# A nanobody against the strand and helices of HA039_15255

The surface covered by the nanobody combined the exposed edge of a short strand with neighbouring helices, where glutamates lay among nonpolar side chains. It belonged to the nucleoid-associated protein HA039_15255 of *Streptomyces liangshanensis*, and the sequence used may represent one domain. All structures here were modelled, and the binding outcomes drawn from them are predictions, not measurements.

Target sequence: MSQLLQQAQQMQAGLLAAQRELTELAIEGSAGGGAVRVTVDGALQLKHVFIAPEAADPNDTEHLARLILTATENARASARETATSALLPAIADTLTHGIRQHLDPRHPNAAQRPRPTPE

Starting nanobody: QVQLVESGGGSVQAGGSLRLSCAASGRTFRLYSMAWFRQAPGKERENVAVILFIGDSTYYAESVKGRFTISRDNAKNTVYLQMNSLKPEDTAVYYCAATRIYGEELLEEGDFSYWGQGTQVTVSS

Predicted complex (target, then binder):
């Protein structure tokens, strides 16, 4: 089994673990001062909708529909922000480490030699 | 699974300050909303402060607003509670708690899945 195959399998395992972490989150967005609250997970799957009785006016269902849409968009925006801010640094660290090893695969004792100064 | 260990509790005179720390280990700390709760003898445990995992938004109980500050250091996997202008009624066991829930309202005790052992804070007159 080549080292490239092992590295690819490790990256795949890391991405699956990160995706599982996202699906375990509960991210709520709201509208109407909290009268409508929508919960999604980090993968944007809708999990729960709460509607306060005062928001459920049978004579104005269009307002309720707009509150639901607004709360959903707020929840999804928070979920996208979470994926960006929580996961991108971990992914960047993995890529930087792999790139550094690829570009500079020095023998361990070579790393201990003093670096020449440009002067 | 997350393990939480509080520290920084102790005794202080009224008007003094203390800083509590809660070190988290285990799963990714950045994906947890964190909170401090407290329980005085003979009373129900109450939410003191919350810091959410998105935007580090914070919420406080009315009894501590302006005196307590919750903060987090994601690089050290640590959440803090800076307690200033302490009063005897702040005497309690303080608990650190964690959840994977983000919400725009103050999170309730039942929303938190992970709890520390607690640290005693005593404020004397």

Numbering is sequential along each chain, not by an antibody scheme. At the start, CDR1 formed a salt bridge from R27 to target E21 and rested L31 on target L25 and A86. In CDR2, F53 lay against target L25 and T82, and I54 against target S78, E81 and T82. In CDR3, R100 paired with target E21 and E24, while the backbones of R100 and Y102 hydrogen-bonded to the target strand. Each trial was built on, and compared with, the best design so far.

## The CDR loops across the strand and helices

The first trial combined L to T at position 31, Y to W at 102 and E to D at 105, and predicted affinity decreased. L31 had supplied nonpolar contact, Y102 had rested on target I27 and S78, and E105 had only grazed target G34 and R37. The variant could not be placed reliably, and no single swap could be blamed.

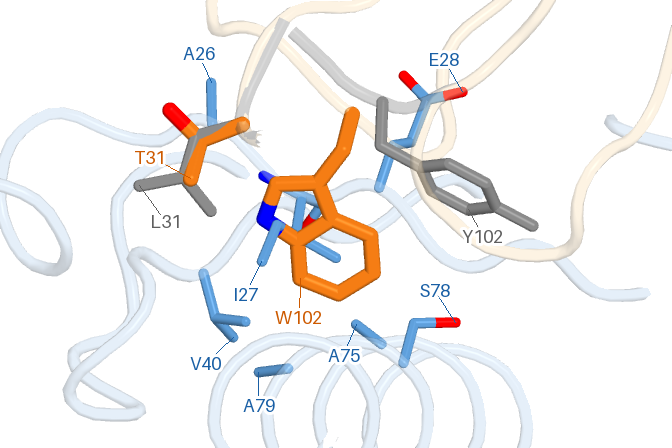
Y to W at 102 and L to T at 31, overlaid on the earlier pose near target A26, I27, E28 and S78, with old side chains gray, new ones orange and target residues blue. Only one of the repeated predictions is pictured each time, with dashes for its possible hydrogen bonds; only those that persist from model to model count as bonds in the text.

Swapping I to T at position 54 lowered predicted affinity. Isoleucine had covered target S78, E81 and T82, whereas the threonine variant had no dependable pose. A smaller, more polar side chain probably covered this helix face less well.

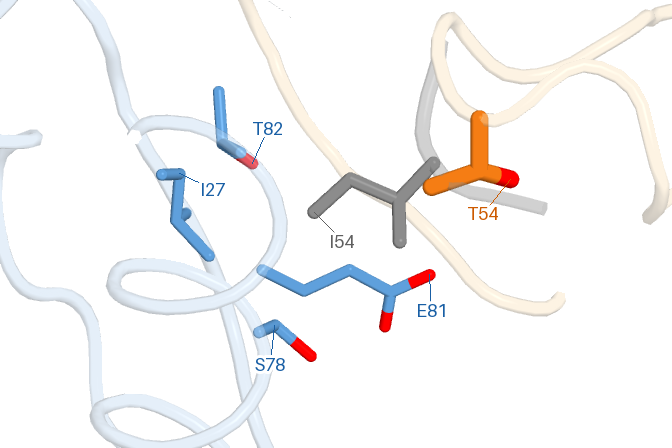
I to T at 54, overlaid on the earlier pose beside target I27, S78, E81 and T82.

The third trial, R to S at position 27, R to W at 30 and I to F at 101, ranked lower. It removed the arginine paired with target E21 and placed aromatic rings at peripheral positions, near target S85 and A86 for residue 30 and target A26 for residue 101. The complex was too uncertain to separate these effects.

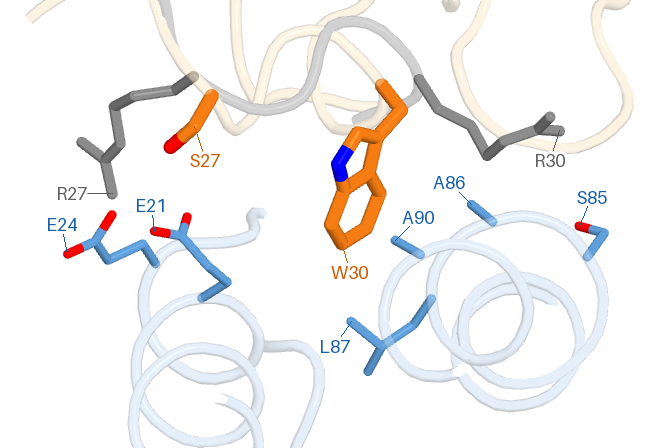
R to W at 30 and R to S at 27, with target E21, E24, S85 and A86.

With T to S at position 28 in CDR1, predicted affinity increased. Threonine had merely brushed target E21, but serine hydrogen-bonded to it. Both carry a hydroxyl, so losing the methyl group may have allowed a better approach. Binder L31 also reached target E21, and binder E104 and E105 gained contacts with the backbone of target S30 and with target R37, respectively. The serine was carried forward.

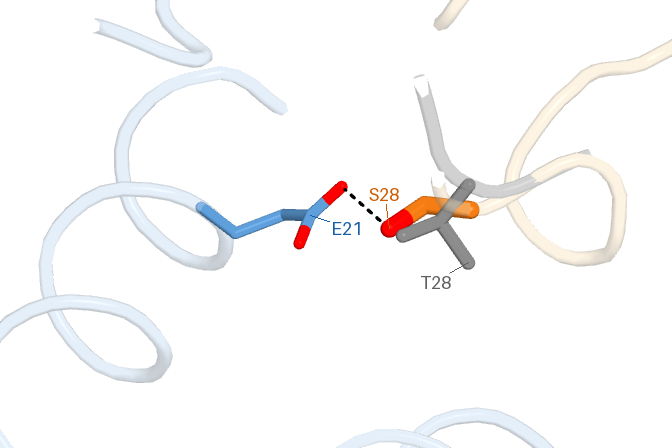
T to S at 28 beside target E21, with the old binder overlaid on the new pose.

## CDR3 and CDR1 at the margins of the site

The predicted effect of E to D at position 105 was strongly negative. Glutamate had hydrogen-bonded to target S30 and lain against target G34 and R37. Aspartate kept no lasting contact, and the pose moved. With charge unchanged, the shorter reach was the likely difficulty in this particular pose.

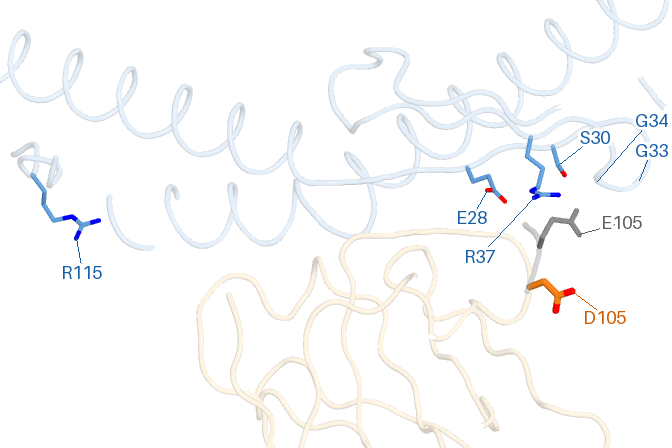
E to D at 105, with target E28, S30, G34 and R37.

Changing G to R at position 103 was computed to be favorable. Glycine had scarcely met target E28, whereas arginine lay against it, bringing positive charge to an acidic spot, although without a salt bridge. The nanobody shifted and its F53 gained target I27. Meanwhile, binder Y102 left target S78, binder E104 lost its hydrogen bonds to target S30, and binder E105 came near the like charge of target E28. This variant became the best design so far.

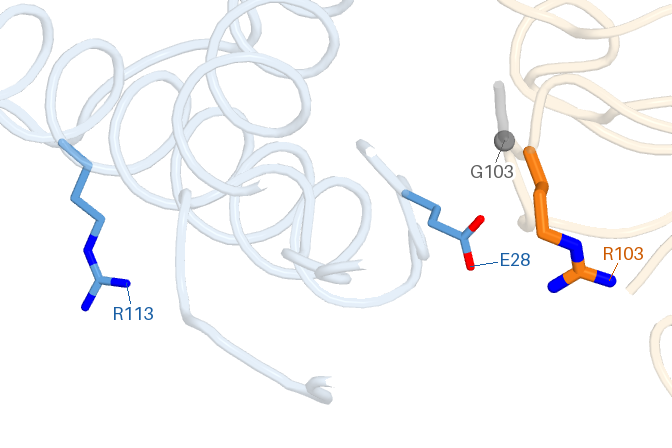
G to R at 103, with target E28 and R113.

Predicted affinity was lower after L to V at position 31. Leucine had spanned target E21 and A86, but the shorter valine touched target L25 instead, and binder F53 lost target I27. A new salt bridge from binder R30 to target D93 and renewed contact between binder Y102 and target S78 apparently did not compensate.

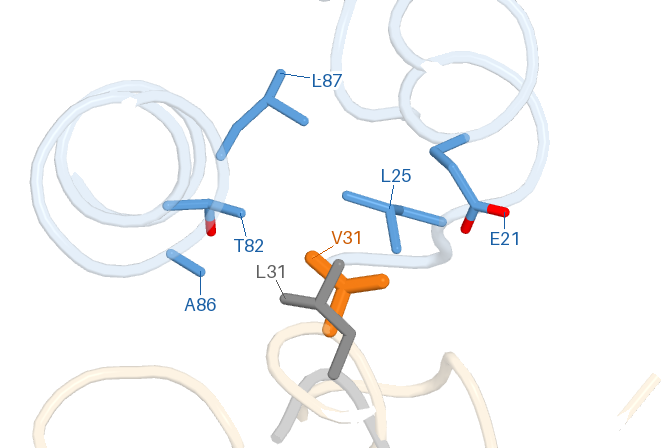
L to V at 31, among target E21, L25, T82 and A86.

G to S at position 110 left the ranking essentially unchanged. Neither residue made sustained contact with the target, and glycine stayed.

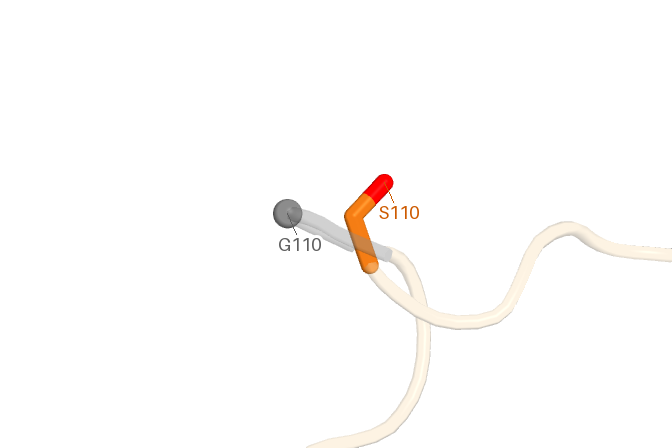
G to S at 110, with no target residue near enough to be drawn.

## CDR2 and CDR3 around the nonpolar patch

The next trial joined F to R at position 53, I to Q at 54 and R to W at 100, and predicted affinity decreased sharply. F53 had covered target L25, I27 and T82, I54 had rested on target S78 and E81, and R100 had formed salt bridges with target E21 and E24. No credible pose emerged. Putting polar groups on the nonpolar patch while removing a charge partner from the glutamates plausibly mismatched both regions, though the swaps were not separated.

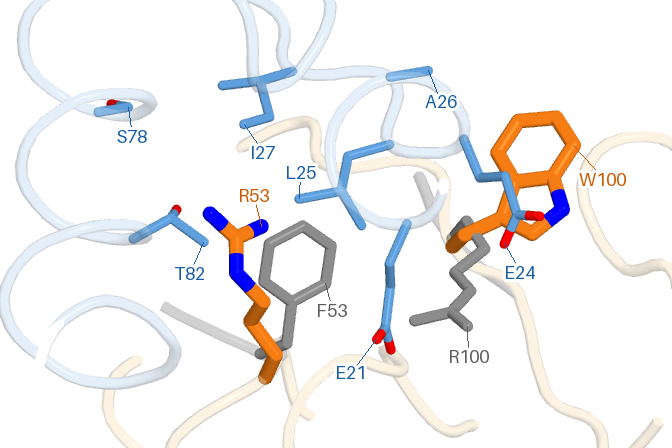
R to W at 100 and F to R at 53, overlaid on the earlier pose near target E21, E24, L25, I27 and T82.

The predicted effect of E to P at position 104 was neutral. The glutamate no longer held the target by this stage, and proline only skimmed target E28. The swap was not retained.

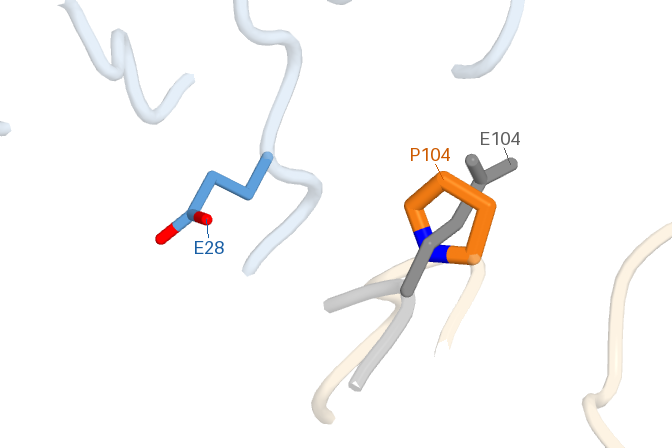
E to P at 104, beside target E28.

A variant with G to R at position 55, D to N at 56 and E to G at 105 ranked higher. Where glycine had made no steady contact, R55 lay against target E81 and formed a salt bridge with it, while binder I54 moved from E81 to target I27. Position 56 stayed clear of the target. Glycine at 105 removed a likely repulsion with target E28, the glutamate having already lost its earlier partners. All three swaps made the binder more positive opposite an acidic surface, and they were carried forward together, their individual shares unresolved.

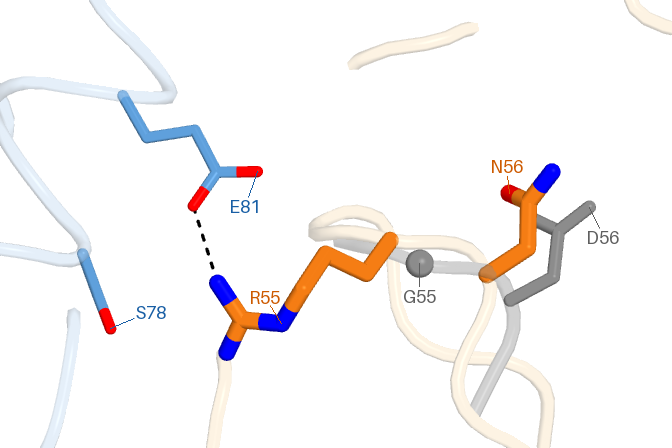
G to R at 55 and D to N at 56, with target S78 and E81.

## CDR1 and CDR2 along the helices

Predicted affinity hardly changed with R to S at position 30. Arginine had leaned on target P89 and serine made no persistent contact, suggesting that this outlying contact contributed little. Arginine remained.

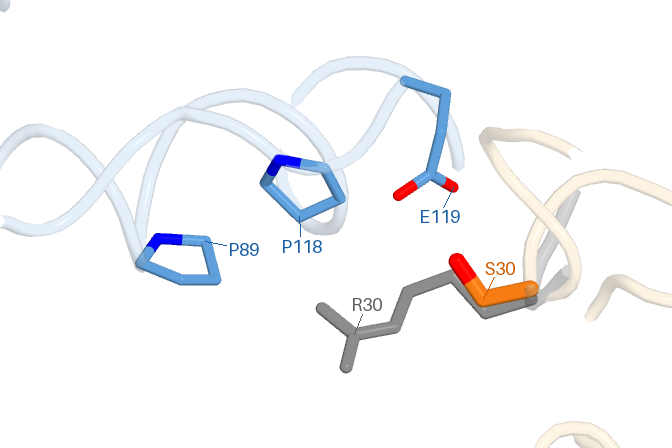
R to S at 30, with target P89, P118 and E119.

R to T at position 55 was computed to be unfavorable. Threonine barely reached target E81, and the salt bridge disappeared. Binder F53 and I54 both left target I27, with I54 also trading target S78 for T82 and S85. This isolated swap supported a contribution from R55, probably through its charge and length.

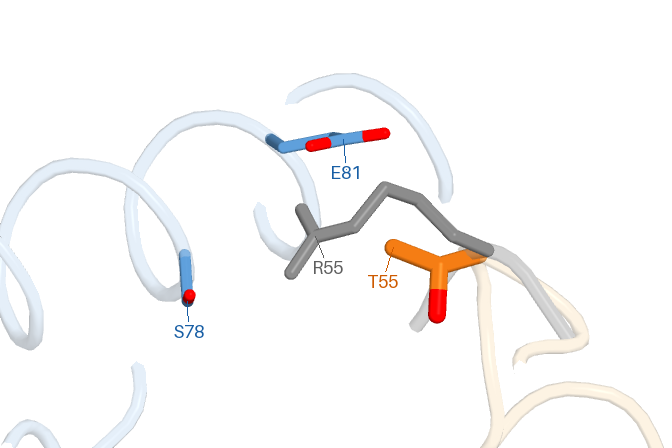
R to T at 55, beside target S78 and E81.

## The aromatic residues beside the strand

Predicted affinity was much lower with F to N at position 53, R to G at 55 and Y to W at 102. Asparagine kept only a faint touch on target L25, and glycine gave up the salt bridge to target E81. Tryptophan preserved the backbone hydrogen bonds and the contact with target I27, and added target S78. The pose shifted, giving binder R103 a salt bridge to target E28 but pulling binder L31 from target A86 and binder I54 from target I27 and S78. The contacts pointed more toward the CDR2 swaps than the tryptophan, without proving it.

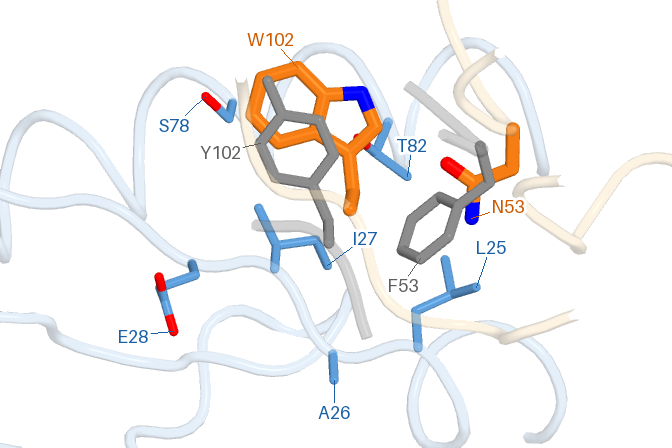
Y to W at 102 and F to N at 53, with target L25, A26, I27, E28, S78 and T82.

Y to M at position 102 ranked lower. Methionine retained the backbone hydrogen bonds to target A26 and E28 and still touched target I27, so its own contacts did not explain the result. Binder F53 and I54 both lost target I27, however, with I54 gaining target T82, which hinted that the tyrosine ring helped organize its neighbours.

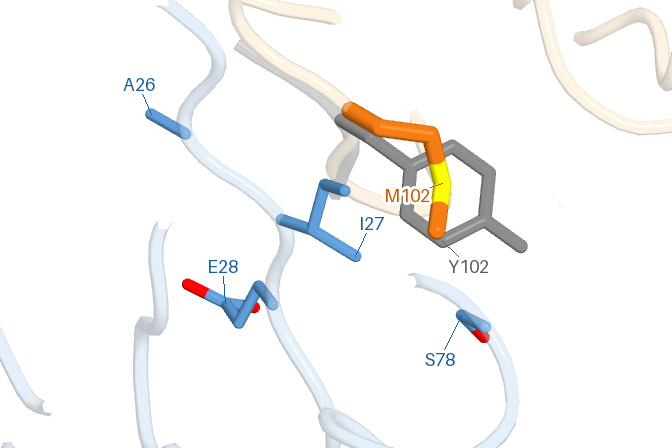
Y to M at 102, with target A26, I27, E28 and S78.

## The interface as a whole

The best design overall came from the eleventh trial. It carried T to S at position 28, G to R at 55, D to N at 56, G to R at 103 and E to G at 105. It ranked far higher than the starting nanobody, and its interface was predicted with confidence.

Final nanobody: QVQLVESGGGSVQAGGSLRLSCAASGRSFRLYSMAWFRQAPGKERENVAVILFIRNSTYYAESVKGRFTISRDNAKNTVYLQMNSLKPEDTAVYYCAATRIYREGLLEEGDFSYWGQGTQVTVSS

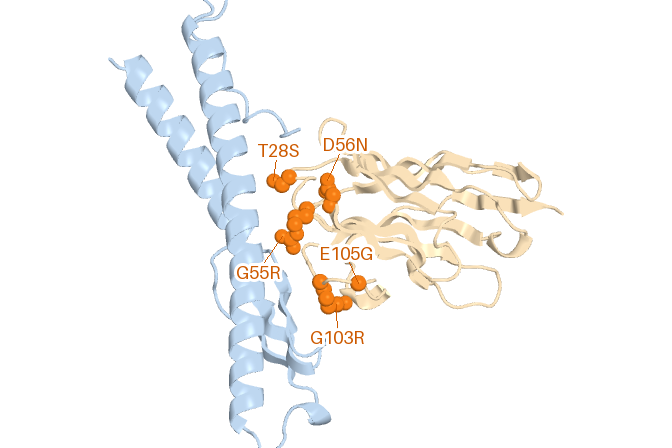
The final complex, with the target pale blue, the binder pale orange and side chains that differ from the start as orange spheres.

The predictions favored a binder that paired its backbone with target A26 and E28 through positions 100 and 102, and covered the patch around target L25, I27, S78, T82 and A86 with sizeable nonpolar or aromatic side chains: L31, F53, I54 and Y102. Around this core, they favored partners for the target's glutamates, with binder S28 hydrogen-bonding to E21, R100 bridging to E21 and E24, R55 bridging to E81 and R103 lying on E28. Positions 30, 104 and 110 tolerated the single swaps tried. They disfavored smaller or polar residues at 31 and 54, methionine at 102 and loss of the arginine at 55. Combined swaps also cautioned against replacing F53 or R100, and against leaving an acidic side chain near target E28.